Interviewer: The target is an archaeal RNase III domain-containing protein: MVEIGGYPFNKPELLKQALTTRDYSKQAKDKGEDNVHHQLPMRTLGDKVLSTLLAEHFYRPDISQKELKDLMVPIERRSGLCILAKYLDFTERMFTSDDEKENDKHKGDRVQAETSEAIIAAVLLDSDYYTCSDVVLGWLRKTGQLPRKPILPQNQITPR

The starting minibinder is: QIREEGREEYLRALYEFLKRMAEEGDMTEIDRAFFVEKMQEIIERSKDPELREEAAALLEEVLQ

The two are predicted to dock like this:
């Protein structure tokens, strides 16, 4: 029922955690709500799984490490993650502290990019690597961030 | 192979996330089931003997 980017979560609490800032969790704890999970632990996981699925997507047997990095970096860097964040459109769904809301801190590029990473981790945790890869690659196709795959000939063998 | 190296990095990150989850909070029966499932995935898919041993040890500790 709860979804983002067309992905329906089996465990909505994972998406809630990905959308919850550390400052929100701290504010909730100060009000007596312990165990409000926040996105920070999910950011590293999201970063690593994104790198993995991109490397797998772009890989070919003779690709150099430099070529592979050149394809991945534009997507993984802050500006690339902000493009994904705009597509996912989660800003009004975030759990943010009163201070963050008043000062629009959650709308900043860093928070938007890091929240995108946390959401990727939430999809992984809610599913598996292969589902997560398909979902995320689908998002990146819709944002135009994936280079178009070359049209392969129907046969790999070309007559001379 | 780059794909194998990348896979080990995310599996290590998944382990660290699960370890933190076990250390920080009271896990419900549903949370415990997810912990077990994801930890078993790490053990089955990782080719890093150190990570497999760490994951197996933590899984055993949680299942006690």
């Amino acid at each position: 029922m709860v979804e983002i980017g067309g992905y329906p979560f089996n465990k909505p609490e994972l998406l809630k955690q990905a959308l919850t800032t550390r400052d929100y969790s701290k504010q909730a704890k100060d009000k007596g709500e312990d165990n409000v999970h926040h996105q920070l632990p999910m950011r590293t996981l999201g970063d690593k799984v994104l790198s993995t699925l991109l490397a797998e997507h772009f890989y070919r047997p003779d690709i150099s490490q430099k070529e592979l990095k050149d394809l991945m970096v534009p997507i993984e860097r802050r500006s690339g993650l902000c493009i994904l964040a705009k597509y996912l459109d989660f800003t009004e769904r975030m759990f943010t502290s009163d201070d963050e809301k008043e000062n629009d801190k959650h709308k900043g590029d860093r928070v938007q990019a890091e929240t995108s990473e946390a959401i990727i981790a939430a999809v992984l945790l809610d599913s598996d690597y292969y589902t997560c890869s398909d979902v995320v690659l689908g998002w990146l196709r819709k944002t135009g961030q994936l280079p178009r795959k070359p049209i392969l000939p129907q046969n790999q063998i070309t007559p001379r | 192979q780059i794909r194998e190296e990348g896979r080990e990095e995310y599996l290590r990150a998944l382990y660290e996330f699960l370890k933190r989850m076990a250390e920080e909070g009271d896990m419900t029966e549903i949370d415990r089931a997810f912990f077990v499932e994801k930890m078993q995935e790490i053990i089955e898919r990782s080719k890093d003997p150190e990570l497999r041993e760490e994951a197996a040890a933590l899984l055993e500790e949680v299942l006690q």

All structures and binding changes here are computed, not measured.

The binder's first-helix Gly6 makes a backbone hydrogen bond to target Thr52. What would you anticipate from Gly6Ala?

Designer: A large predicted improvement, so it becomes the incumbent. Ala6 keeps that bond and nestles against target Ser51 and Thr52, while binder Ile2 gains contacts with target Gln65, Lys69 and Met72. The methyl group probably fills a small gap and steadies the helix.

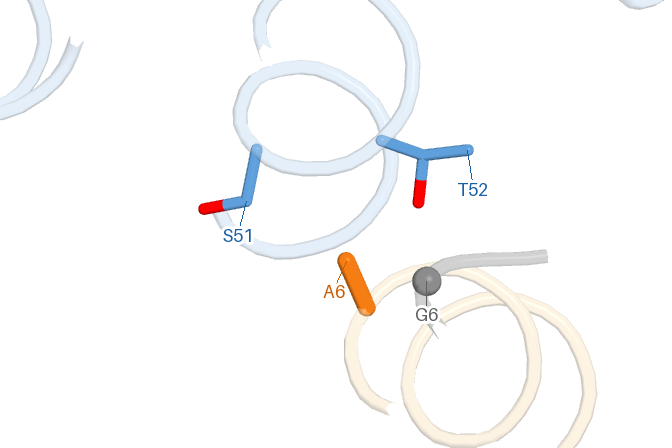
Gly6Ala beside target Ser51 and Thr52, with the old side chain gray, the new one orange and target residues blue. The close-ups each come from a single predicted structure, whose polar contacts are dashed; the text goes by what most predictions agree on, which may be fewer bonds.

Interviewer: Binder Gln1 grazes target Gln65, Glu9 forms a salt bridge with Lys48, Leu14 touches Leu45, and second-helix Phe34 touches Leu125. Should Gln1Arg/Glu9Val/Leu14Asn/Phe34Val improve binding?

Designer: No, expect a steep decline, with no reliable placement on the target. Losing a charge pair and weakening hydrophobic contacts could both contribute.

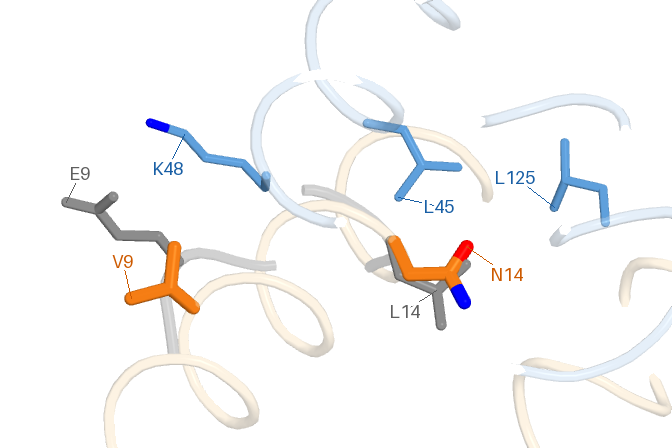
Leu14Asn and Glu9Val with target Leu45, Lys48 and Leu125.

Interviewer: Binder Tyr10 lies among target Leu45, Lys48, Val49, Thr52, Leu124 and Tyr129, and Phe17 meets Pro41, Leu45 and Leu125. Binder Arg7 and Glu24 only brush target Thr52 and His37, respectively. What happens with Arg7Leu/Tyr10His/Phe17Gly/Glu24Trp?

Designer: Binding probably deteriorates sharply, and the pose is uncertain. I suspect the loss of large aromatics from a greasy surface, though no substitution is isolated.

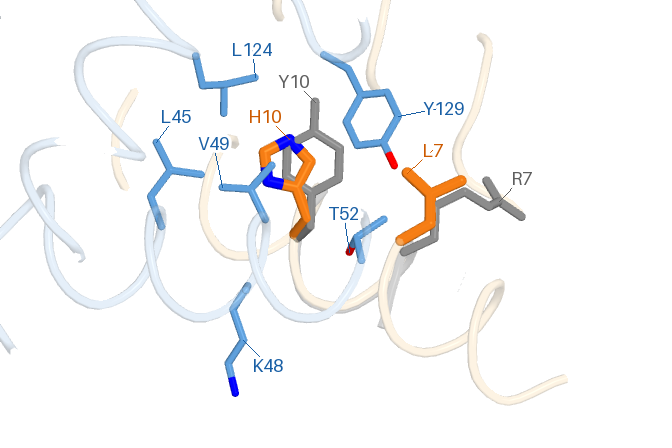
Tyr10His and Arg7Leu, overlaid on the incumbent's pose, near target Val49, Thr52 and Tyr129.

Interviewer: Lys38, on the binder's second helix, hydrogen-bonds to the backbone of target Ser127. Is Lys38Gly worse than the incumbent?

Designer: Yes, it is predicted to bind worse. Gly38 makes no lasting contact, although binder Ile30 now reaches target Lys11. Glycine gives up the hydrogen bond and may loosen the helix.

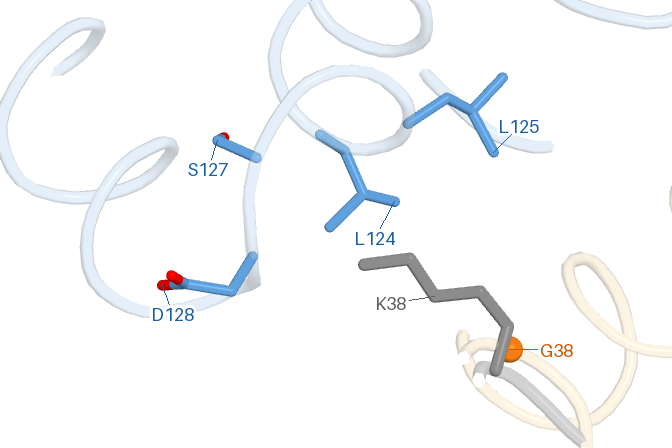
Lys38Gly near target Leu125, Ser127 and Asp128.

Interviewer: Binder Arg20 rests against target Pro41. What would you anticipate from changing it along with those aromatics, in Tyr10Arg/Phe17Ile/Arg20Val/Phe34Trp?

Designer: A large predicted decline, without a dependable pose. Arginine at position 10 would bring positive charge among hydrophobic residues and near target Lys48, which is one possible cause.

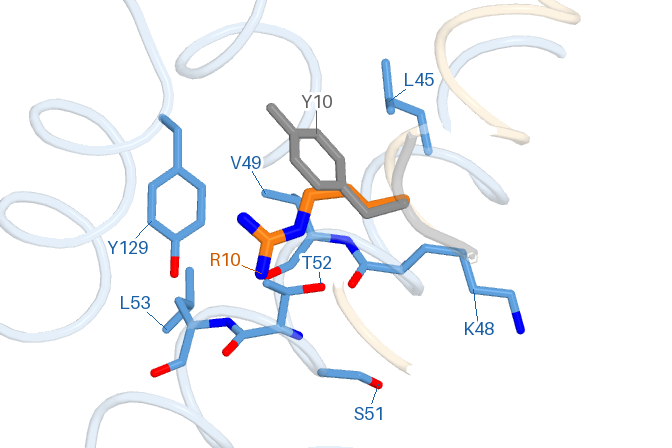
Tyr10Arg, overlaid on the incumbent's pose, near target Leu45, Lys48 and Tyr129.

Interviewer: Should we expect improvement from Glu9Gln/Tyr10Arg/Leu14Val/Phe34Ser, at binder positions facing target Lys48, Leu45 and Leu125?

Designer: No, expect much weaker binding and no trustworthy pose. The mutant neutralizes the partner of target Lys48 and strips away hydrophobic surface, so the blame may be shared.

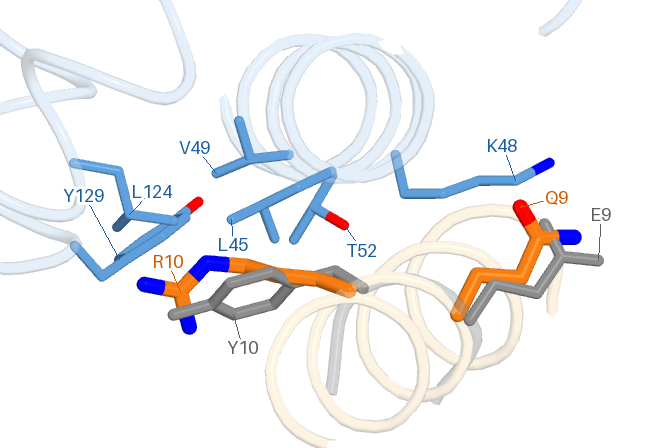
Tyr10Arg and Glu9Gln, overlaid on the incumbent's pose, near target Lys48, Val49 and Tyr129.

Interviewer: Binder Arg3 lies against target Ala55, Glu56 and Tyr59, forming a salt bridge with Glu56. What happens with Arg3Val?

Designer: Binding probably stays level, and the incumbent stays. Val3 touches the same residues without the salt bridge, suggesting that nonpolar contact can suffice here. Elsewhere, binder Ile2 loses contacts while Phe34 and Lys38 gain some.

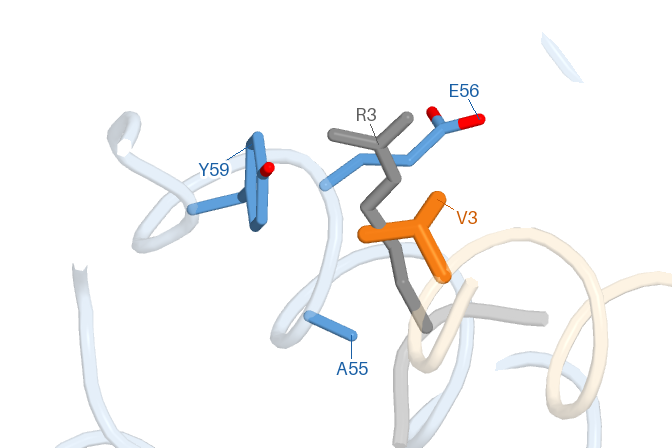
Arg3Val against target Ala55, Glu56 and Tyr59.

Interviewer: The binder's second-helix Arg45 just skims target Tyr129. Is Arg45Glu worse?

Designer: No, predicted binding is about the same, so it isn't kept. Glu45 has no stable target contact, and the position seems too peripheral for its charge to matter.

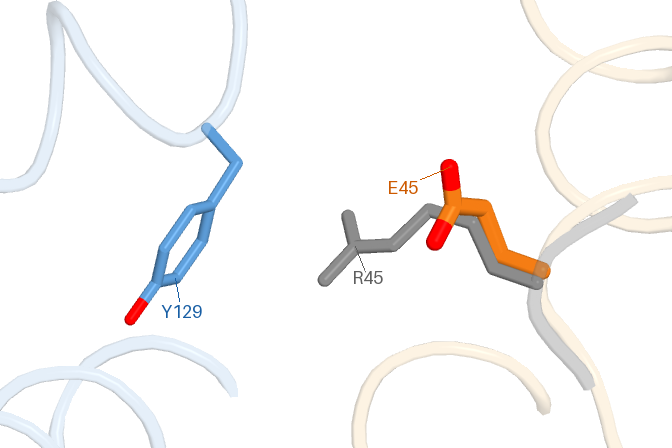
Arg45Glu near target Tyr129.

Interviewer: What would you anticipate from Tyr10Gly alone, removing the ring that sits among target Leu45, Val49, Leu124 and Tyr129?

Designer: A severe predicted decline, with no convincing pose. This substitution stands alone, so the tyrosine looks like an anchor, although glycine may also weaken the helix.

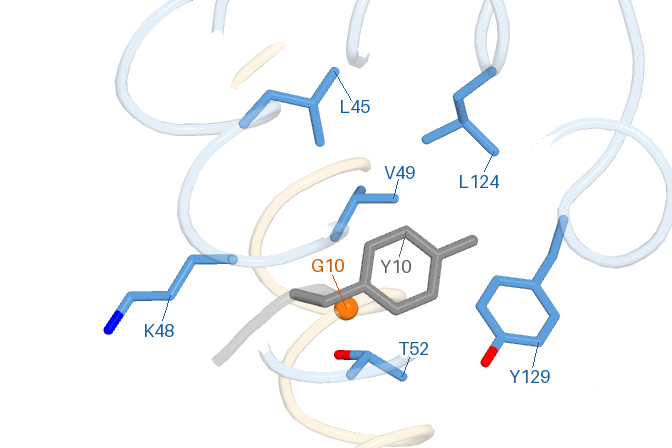
Tyr10Gly amid target Leu45, Val49, Leu124 and Tyr129.

Interviewer: Back at binder Arg3, the partner of target Glu56, should Arg3Met bring an improvement?

Designer: No, expect a decline. Met3 still touches target Ala55, Glu56 and Tyr59, and binder Arg7 takes over the salt bridge. Binder Ile2, Tyr10 and Ala13 each lose some contact, hinting at a shifted helix, but the contacts don't clearly explain why valine fares better.

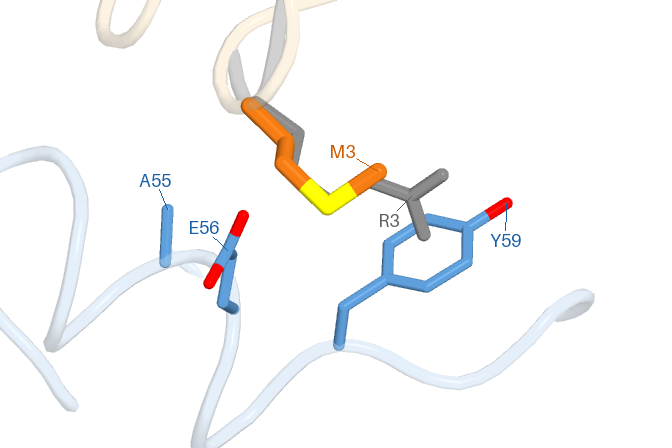
Arg3Met against target Ala55, Glu56 and Tyr59.

Interviewer: Binder Tyr10 occupies its hydrophobic patch and Phe34 touches target Leu125, while third-helix Glu53 and Glu60 make no regular contact. What happens with Tyr10Pro/Phe34Leu/Glu53Lys/Glu60Gln?

Designer: Binding probably falls a long way. Pro10 retains only target Thr52, Leu34 grazes target Leu14 and Leu125, and binder Ile2 loses Gln65 and Leu68. The third-helix positions stay uninvolved. Proline plausibly vacates the patch and distorts the helix.

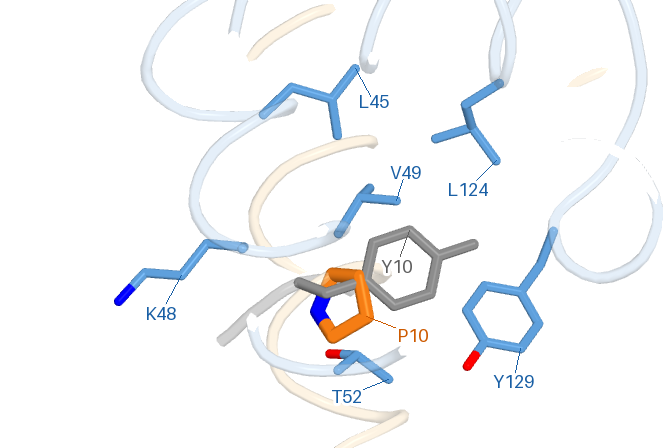
Tyr10Pro near target Val49, Thr52 and Tyr129.

Interviewer: Binder Ala6 sits against target Ser51 and Thr52, while Glu9, Tyr10 and Leu14 cover the area around Lys48 and Leu45. Is Ala6Tyr/Glu9Tyr/Tyr10Gln/Leu14Trp worse?

Designer: Yes, far worse in the prediction, which finds no credible placement. Tyrosine may crowd the space alanine fits, but the anchor and a salt bridge disappear too.

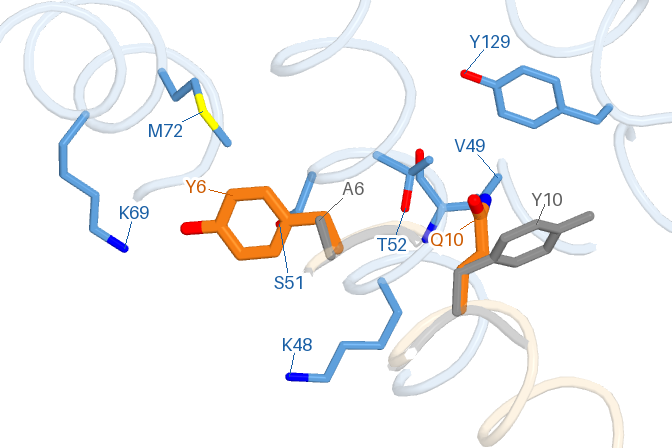
Tyr10Gln and Ala6Tyr, overlaid on the incumbent's pose, near target Ser51, Thr52 and Tyr129.

Interviewer: What would you anticipate from Glu9Trp alone, replacing the binder's charge partner for target Lys48?

Designer: A large predicted decline. Trp9 still leans on the lysine but cannot form a salt bridge. Binder Arg3 also loses its bridge to target Glu56, and Tyr10 loses Leu45. Bulk apparently cannot replace the negative charge.

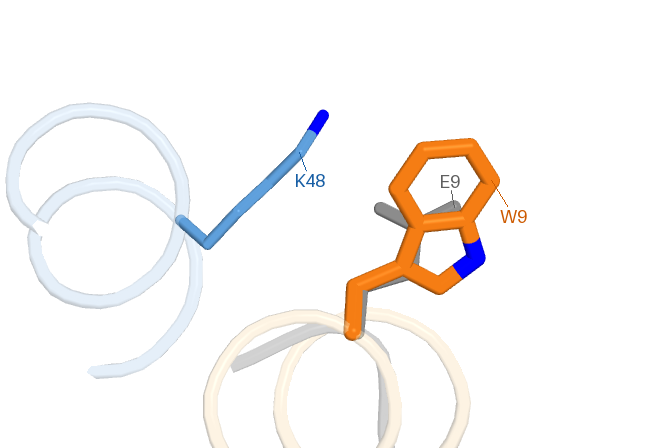
Glu9Trp beside target Lys48.

Interviewer: Binder Arg3 pairs with target Glu56, and second-helix Glu41 brushes Tyr129. The binder's loop Asp26 and second-helix Asp31 have no consistent contact. Should Arg3Leu/Asp26Gly/Asp31Glu/Glu41Leu improve binding?

Designer: Yes, improvement is expected, and this becomes the incumbent. Leu3 covers target Ala55, Glu56 and Tyr59, binder Arg7 bridges to Glu56, and the other new residues make no sustained contact. Leucine may fit that surface well, but the credit belongs to the set. The Arg7 bridge alone seems insufficient, since Arg3Met has it too.

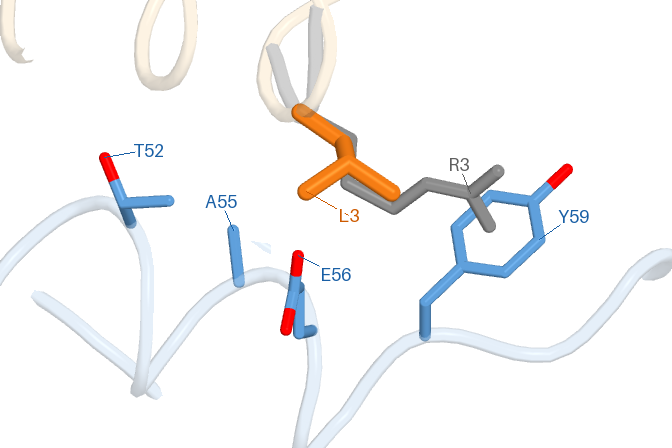
Arg3Leu with target Thr52, Ala55, Glu56 and Tyr59.

Interviewer: In this incumbent, Tyr10 touches target Leu45, Lys48, Val49, Leu124 and Tyr129. What happens with Tyr10Ala?

Designer: Binding probably deteriorates greatly. Ala10 reaches only Lys48, and binder Ile2 loses contacts too. Alanine suits helices, so the missing side chain is the likely cause.

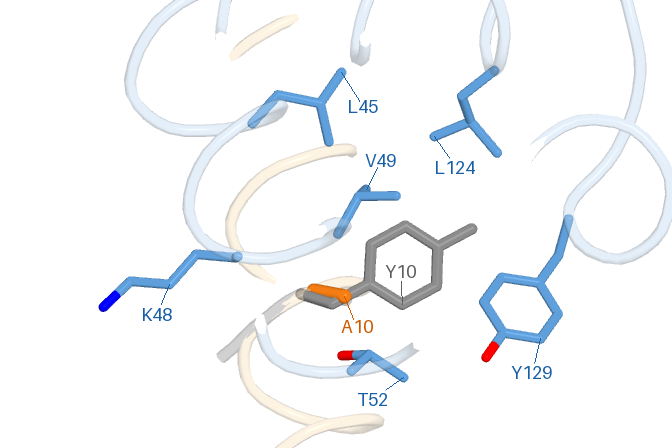
Tyr10Ala amid target Leu45, Lys48, Val49, Leu124 and Tyr129.

Interviewer: Binder Ile2 meets target Gln65, Leu68, Lys69 and Met72, with Leu3 by Tyr59, Ala6 by Ser51 and Tyr10 in its patch. Is Ile2Phe/Leu3Arg/Ala6Gln/Tyr10Val worse?

Designer: Yes, it is predicted to bind much worse. Phe2 moves to target Ala55 and Tyr59, Arg3 keeps only Glu56, Gln6 only Thr52, and Val10 touches Val49 and Thr52. The helix seems to shift, though no single substitution can be blamed.

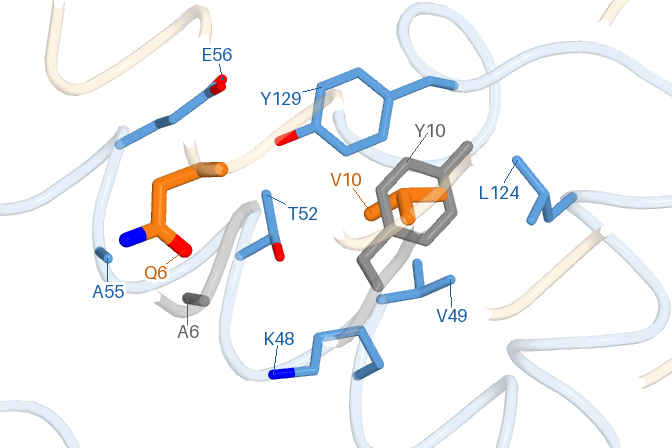
Tyr10Val and Ala6Gln near target Val49, Thr52 and Tyr129.

Interviewer: Which design is best overall?

Designer: The one carrying Arg3Leu/Gly6Ala/Asp26Gly/Asp31Glu/Glu41Leu, predicted to bind far better than the start: QILEEAREEYLRALYEFLKRMAEEGGMTEIERAFFVEKMQLIIERSKDPELREEAAALLEEVLQ

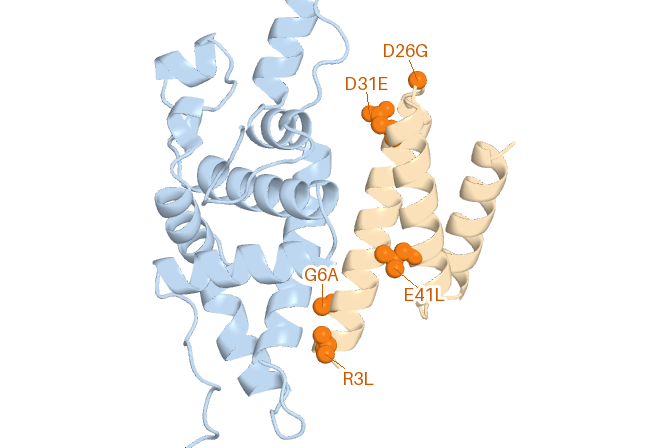
The final complex, with the target pale blue, the binder pale orange and side chains that differ from the start as orange spheres.

Interviewer: What does this target want from a binder?

Designer: The predictions favor an interface carried by the first helix, with Tyr10 filling the target's Leu45, Val49, Leu124 and Tyr129 patch. They favor a small alanine at binder position 6, against target Ser51 and Thr52, and glutamate at 9 for target Lys48. The best design also has leucine at 3 and Arg7 pairing with target Glu56.

Hydrophobic binder residues Ile2, Leu14, Phe17 and Phe34 look worth keeping, although they change only in combinations. The predictions argue against shrinking Tyr10, and against tryptophan at 9, methionine at 3 or glycine in place of Lys38.